Q: How can a small helical protein hold on to a surface that mixes oily side chains with serines, arginines and exposed backbone? The target is a bacterial MazE family transcriptional regulator, and the binder is a 78-residue minibinder.

Target: MSEAFEPEAGDLIWTDFDPRTGREQGGRRPALVVSPLAFWRASGFAIVCPITSRIRPFGTSVVLPTGLKLGGEILTSHVRSIDTLARPILPVGQAVPSSVLDEVRAKLAALIGLT

Starting design: MEFFDVSFFLLFLVLEARDGVREMEEGGESPEAARRLVELLLEALRELSRRTFSSPEEAFEAFRRTPFWQELRRFRAR

This is the structural model for those sequences.
């Protein structure tokens, strides 16, 4: 049996977003892990940005490059923390290029500074 | 505690407070209940920023003991 998946920054994952929030439909959705593995090891939480297949040219999102196992854009403004013990995550089996992760993290830093 | 862990730890706290306030509003809680949660967040940030932790795990243990996290957990368990 393969080892348990440990979420590292840059990993693409599938996870169920809680439908009780009213903004997310039930079912499995793709996301990008932006928090480092050390954060997950200390807490059991991962900080993630959801990915949508619809591309909308907002300045707060990052379009996934072609050639990946999934397409669309990373919604940096929808960043959230998830308790991976309560909400299991599954690997897509691919990480984004480091330039994509860097761009997402930069946009997140700008969002924090605007509030 | 490592610098990167502290930054994501603070982001985590802010995200949990944001989501907690939204959940309270959607659940019909009073504005006073949401204000109290934000006050508890600020107290937790002040308390935790004064300490030096030997590990990220120690920091999360301290966080889990804050009135902020305990209040949020109690609300979510309802």
């Amino acid at each position: 049996m393969s080892e348990a998946f440990e979420p590292e920054a840059g990993d693409l994952i599938w996870t169920d977003f809680d439908p009780r929030t009213g903004r997310e439909q039930g079912g499995r959705r793709p996301a990008l892990v932006v928090s480092p593995l050390a954060f997950w090891r200390a807490s059991g939480f991962a900080i993630v940005c959801p990915i949508t297949s619809r591309i909308r040219p907002f300045g707060t999102s990052v379009v996934l490059p072609t050639g990946l196992k999934l397409g669309g854009e990373i919604l940096t403004s929808h960043v959230r923390s998830i308790d991976t013990l309560a909400r299991p995550i599954l690997p897509v089996g691919q990480a984004v290029p480091s330039s994509v992760l860097d761009e997402v993290r930069a946009k997140l830093a700008a969002l924090i500074g605007l509030t | 505690m490592e610098f990167f862990d502290v930054s994501f730890f603070l982001l985590f706290l802010v995200l949990e407070a944001r989501d907690g306030v939204r959940e309270m509003e959607e659940g019909g809680e009073s504005p006073e209940a949401a204000r109290r949660l934000v006050e508890l967040l600020l107290e937790a940030l002040r308390e935790l920023s004064r300490r030096t932790f030997s590990s990220p795990e120690e920091a999360f243990e301290a966080f889990r003991r804050t009135p902020f996290w305990q209040e949020l957990r109690r609300f979510r368990a309802r």

A: It has to cover the oily groups without stranding polar ones away from water. Every structure and change in binding described here is computed; none is measured.

Q: The first design puts tyrosine in place of Phe3, a binder loop residue with no steady target contact. Is that positive, negative or null for affinity?

A: Null, by prediction, so the starting design remains the running best. Tyrosine makes no lasting contact either, which probably leaves its hydroxyl little to do.

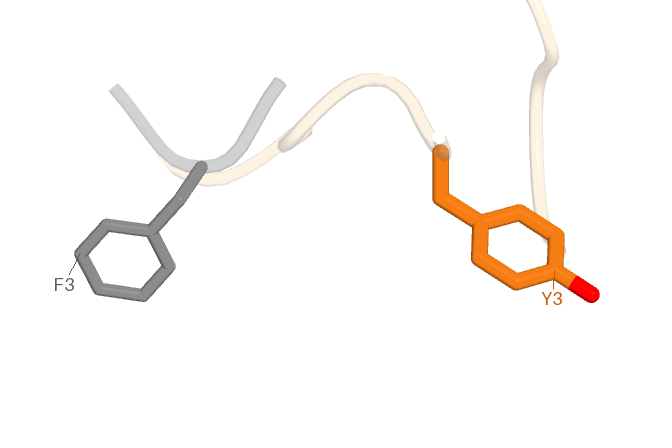
Tyrosine in place of Phe3 is overlaid with no target residue near enough to draw, in a scheme showing old side chains gray, new ones orange and target residues blue. Dashes in these pictures mark polar contacts in a single prediction; the discussion ignores those that don't recur across predictions.

Q: Next come phenylalanine in place of Leu15, lysine in place of Arg18 and leucine in place of Phe60. On helix 1, Leu15 touches target Val79 and Arg80, and Arg18 hydrogen-bonds to Val79's backbone. On helix 3, Phe60 meets target Ala42 and Ser43. Harmful or helpful?

A: Very harmful, the prediction says, and the substitutions are dropped. No reliable pose emerges. Crowding at position 15 or a lost hydrogen bond could contribute, but the effects can't be separated.

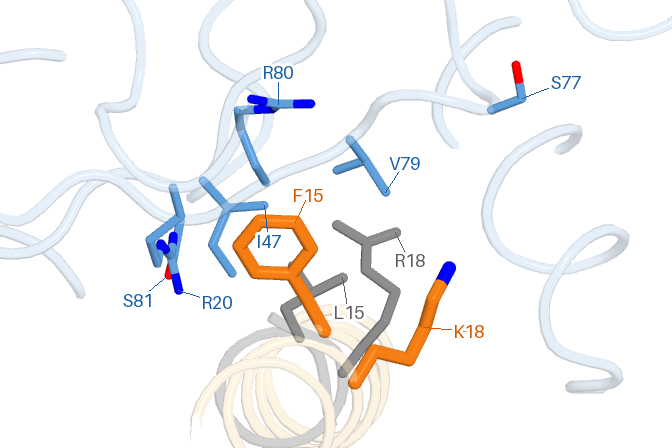
Phenylalanine in place of Leu15 and lysine in place of Arg18 appear with target Val79, Arg80 and Ser81.

Q: Phe8, on helix 1, nestles among target Val34, Ser35, Pro36, Phe39, Ile47 and Arg105. What's the verdict on leucine in place of Phe8, with glycine in place of Phe60?

A: Unfavorable: much weaker predicted binding, so neither is kept. The binder's placement becomes uncertain. Removing both rings probably sacrifices buried surface, and glycine may also loosen helix 3.

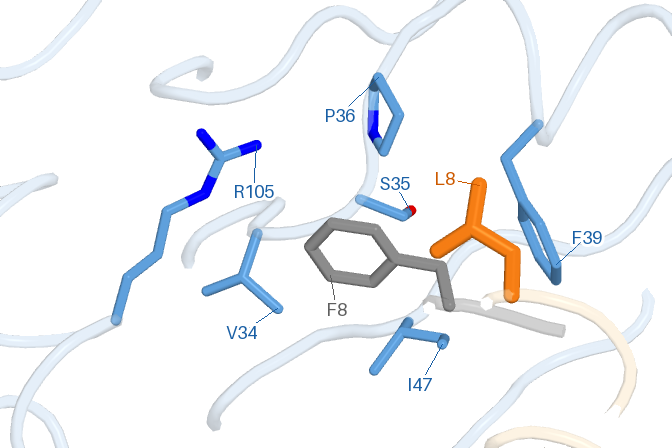
Leucine in place of Phe8 is laid onto the earlier pose, among target Val34, Pro36, Phe39 and Ile47.

Q: Leu11, on helix 1, rests against target Ile47 and Ile112. With valine in place of Leu11, would the binder lose grip?

A: No, its modelled grip stays about the same, and the running best keeps leucine. Valine reaches both isoleucines, so a smaller aliphatic group seems sufficient.

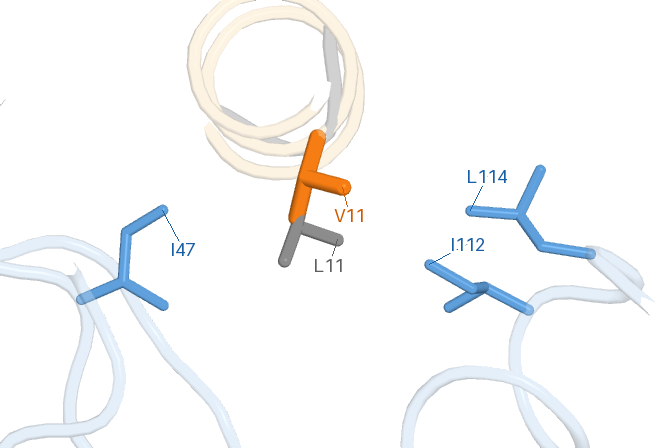
Valine in place of Leu11 is shown with target Ile47, Ile112 and Leu114.

Q: Take methionine in place of Asp5, histidine in place of Phe8 and arginine in place of Phe12. Loop residue Asp5 grazes target Pro36, part of Phe8's pocket, while Phe12 on helix 1 contacts target Phe39, Phe45 and Ser81. True or false: this costs binding.

A: True, a large loss is predicted, and the design is set aside. Its contacts can't be assigned, but polar or charged groups plausibly suit these oily surfaces poorly.

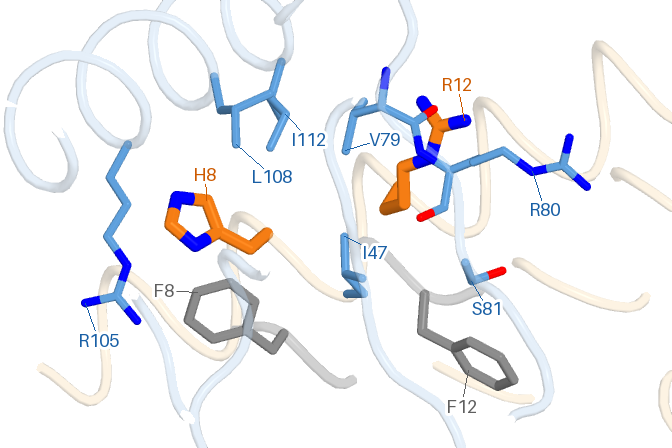
Histidine in place of Phe8 and arginine in place of Phe12 are superimposed on the earlier pose near target Ile47, Ser81 and Arg105.

Q: Those same rings change with aspartate in place of Phe8 and leucine in place of Phe12, alongside isoleucine in place of Leu10, which has no steady target contact. Is that likely to be harmful?

A: Yes, the expected harm is large, so nothing carries forward. There is no dependable pose. Burying aspartate's charge is a plausible cost, though this design doesn't isolate it.

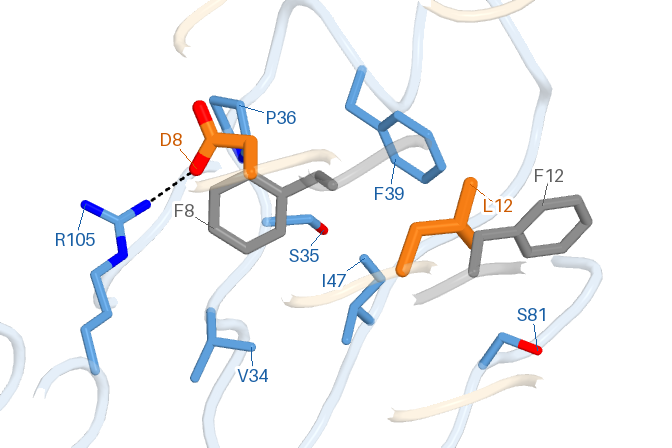
Aspartate in place of Phe8 and leucine in place of Phe12 appear with target Pro36, Phe39, Ile47 and Ser81.

Q: On helix 1, Glu16 hydrogen-bonds to target Ser81, as Arg18 does to the target backbone at Val79. Rate asparagine in place of Glu16 with phenylalanine in place of Arg18.

A: Strongly negative for predicted affinity, and both are discarded. The pose is unresolved, but phenylalanine's ring can't make arginine's hydrogen bond, and asparagine may be too short to reach the serine.

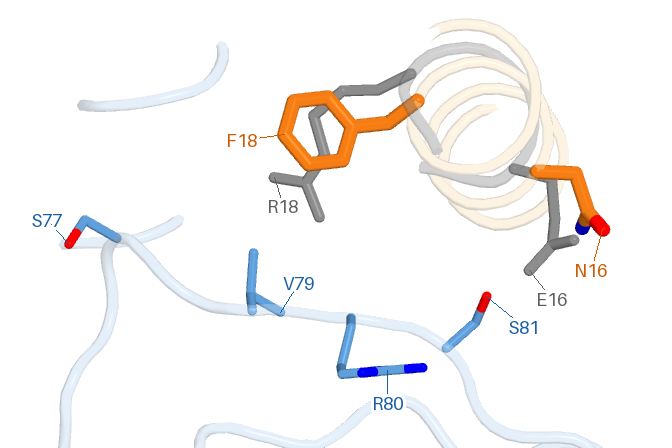
Asparagine in place of Glu16 and phenylalanine in place of Arg18 are laid onto the earlier pose beside target Val79, Arg80 and Ser81.

Q: Trp69, on helix 4, leans on target Phe45. Is tyrosine in place of Trp69 harmful or helpful when paired with phenylalanine in place of Leu11, beside the target's isoleucines?

A: Harmful, as modelled, so the running best stands. No trustworthy contacts emerge. Phenylalanine may be too bulky where leucine and valine fit, or tyrosine may cover less of the target.

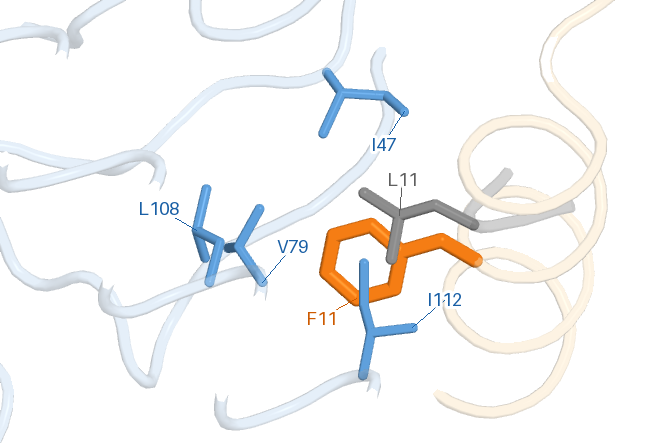
Phenylalanine in place of Leu11 is drawn with target Ile47, Val79, Leu108 and Ile112.

Q: What's the binding verdict on tryptophan in place of Phe8, in the pocket around target Pro36, plus valine in place of Ala59, a helix 3 residue without steady target contact?

A: Favorable: stronger predicted binding, and this becomes the running best. Trp8 touches the same target residues as phenylalanine, while Val59 stays off the interface. The larger ring may fill the pocket better, although valine could contribute through the fold.

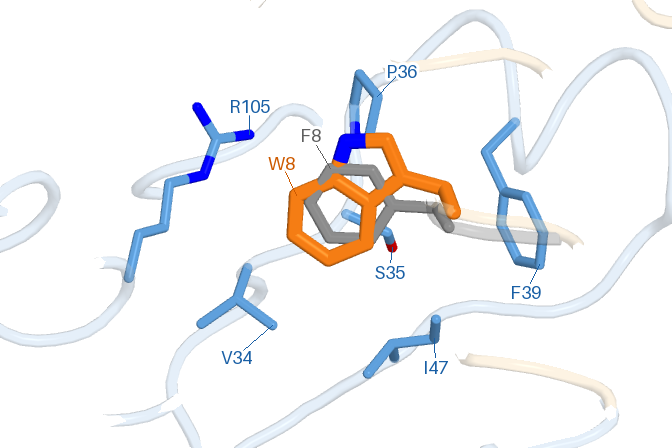
Tryptophan in place of Phe8 sits among target Val34, Ser35, Pro36, Phe39, Ile47 and Arg105.

Q: Leu41, on helix 2, has no lasting hold on the target. Would asparagine in place of Leu41 loosen the binder's grip?

A: No, its grip is predicted to tighten, and Asn41 joins the running best. Asparagine also stays off the target, so contacts don't explain the gain.

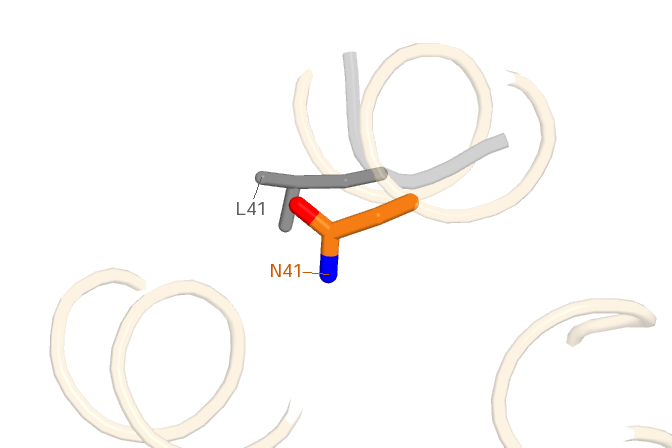
Asparagine in place of Leu41 is shown with no target residue close enough to draw.

Q: Ala44 is likewise on helix 2 and off the interface. True or false: glycine in place of Ala44 costs binding.

A: True, computed binding falls, so alanine stays. Glycine makes no steady contact either, but its flexibility may destabilize the helix.

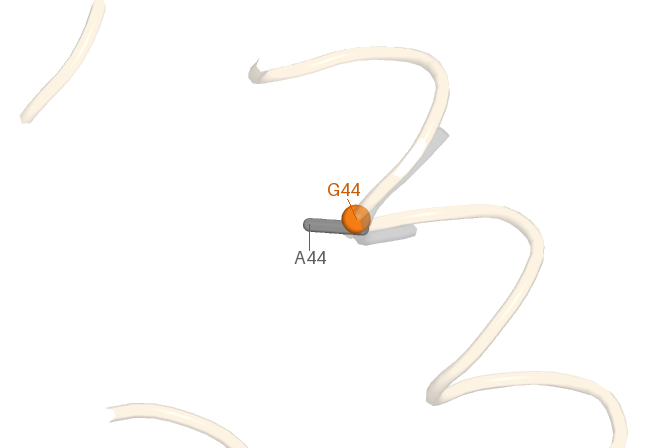
Glycine in place of Ala44 appears without any nearby target residue.

Q: Glu23 on helix 1 touches target Thr21, and Pro56 on helix 3 brushes target Ala38 and Ala42. Is tryptophan in place of Glu23, with leucine in place of Pro56, likely to be harmful?

A: Yes, weaker binding is expected, and neither is retained. Trp23 has no steady contact, while Leu56 lies against target Phe39 and Ala42. Binder Phe60 gains contact with Phe39 as binder Phe9 loses it, and binder Arg64 hydrogen-bonds to target Ser43's backbone. The new contacts apparently don't repay those lost.

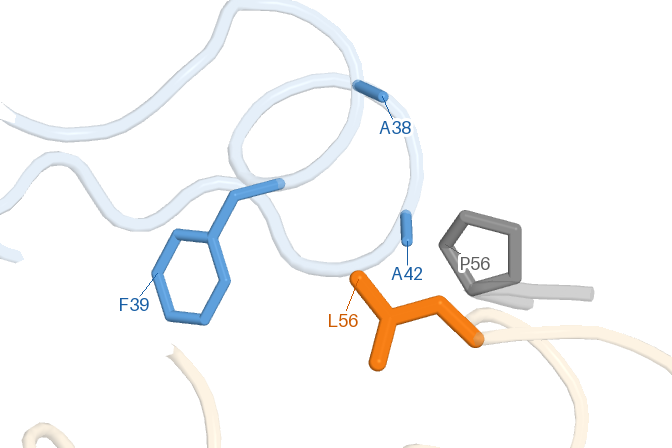
Leucine in place of Pro56 is shown beside target Ala38, Phe39 and Ala42.

Q: Rate tyrosine in place of Phe12, alanine in place of Leu15 and threonine in place of Glu16. Phe12 meets target Phe39, Phe45 and Ser81, Leu15 now touches target Ile47, Val79 and Arg80, and Glu16 bonds to that serine.

A: Strongly negative in the prediction, leaving the running best unchanged. No convincing pose forms. Alanine may leave a gap, threonine may fall short of the serine, and tyrosine may bury an unpaired hydroxyl.

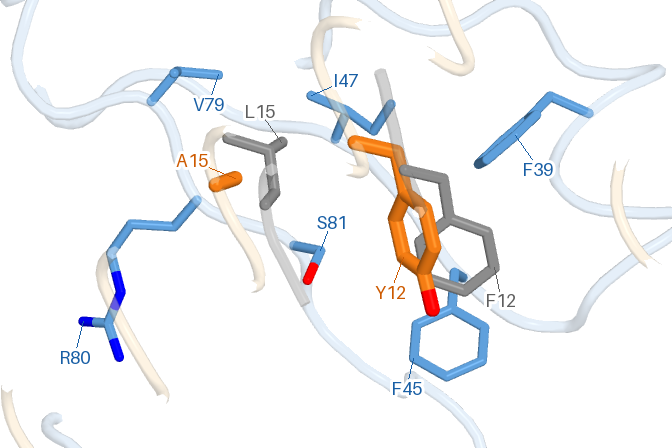
Tyrosine in place of Phe12 and alanine in place of Leu15 appear with target Phe39, Phe45, Val79 and Ser81.

Q: Consider methionine in place of Leu13 and valine in place of Ala17 on helix 1, with valine in place of Phe63 on helix 3. None of the old residues steadily touches the target. Harmful or helpful?

A: Helpful, by prediction, and all three enter the running best. The replacements also stay off the interface, so contacts offer no explanation. The binder's helices may fit together better.

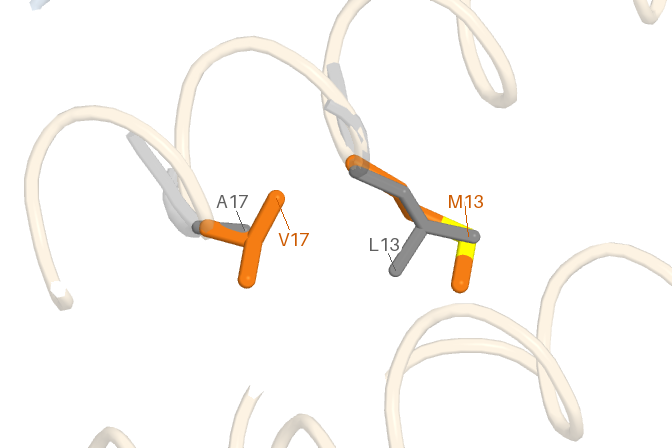
Methionine in place of Leu13 and valine in place of Ala17 are shown with no target residue in drawing range.

Q: What's the verdict on glycine in place of Glu16 alone, the hydrogen-bond partner of target Ser81?

A: Unfavorable: far weaker modelled binding, so glutamate stays. Glycine has no steady contact, and binder Leu15 loses target Ile47. This isolates position 16 as important, probably through its hydrogen bond, helix stability or both.

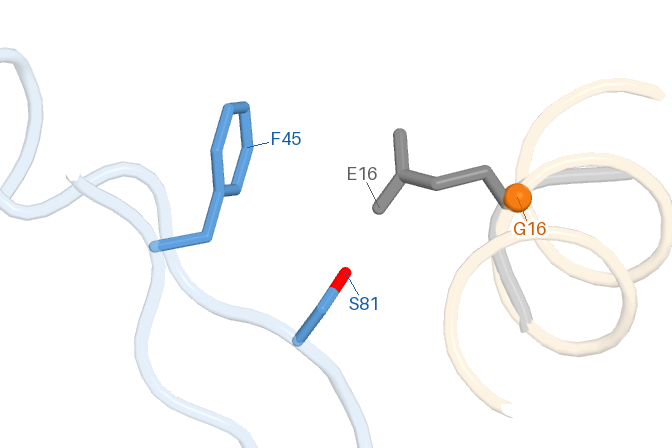
Glycine in place of Glu16 is drawn with target Phe45 and Ser81.

Q: Gly27 on helix 1 and Glu61 on helix 3 lack steady target contacts. With alanine in place of each, would the binder lose grip?

A: No, its predicted grip is about the same, and the running best stands. Neither alanine engages the target, which may be why so little changes.

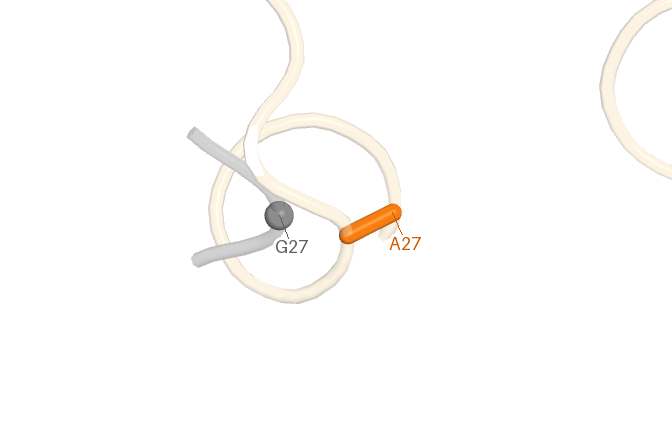
Alanine in place of Gly27 appears with no target residue near enough to show.

Q: Which design is best overall?

A: The one carrying Trp8, Met13, Val17, Asn41, Val59 and Val63. It is predicted to bind far better than the start, with a confidently modelled interface.

Final design: MEFFDVSWFLLFMVLEVRDGVREMEEGGESPEAARRLVELNLEALRELSRRTFSSPEEVFEAVRRTPFWQELRRFRAR

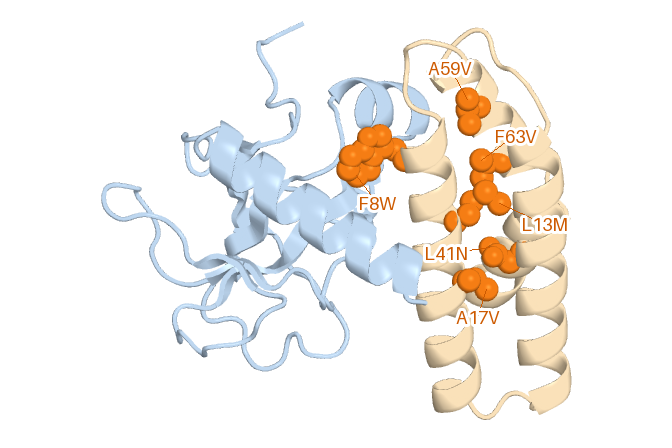
The whole complex shows the target in pale blue and the binder in pale orange, with side chains that differ from the start as orange spheres.

Q: What does this target want from a binder?

A: The predictions favor a hydrophobic face on helix 1. That means a large aromatic at position 8 against target Val34, Pro36 and Ile47, phenylalanine at 12 against target Phe39 and Phe45, leucine or valine at 11, and leucine at 15. Binder Phe9, Phe60 and Trp69 extend the cover over target Phe39, Ala42 and Phe45.

Polar partners complete the modelled interface: Glu16 for target Ser81, Arg18 for target Val79's backbone, and Glu26 in a salt bridge with target Arg20.

The predictions disfavor glycine at helical positions 16 and 44. They also disfavor designs that shrink or charge the interface aromatics, though that evidence comes from combined substitutions. Positions off the interface deserve attention too, since substitutions there can improve predicted binding without touching the target.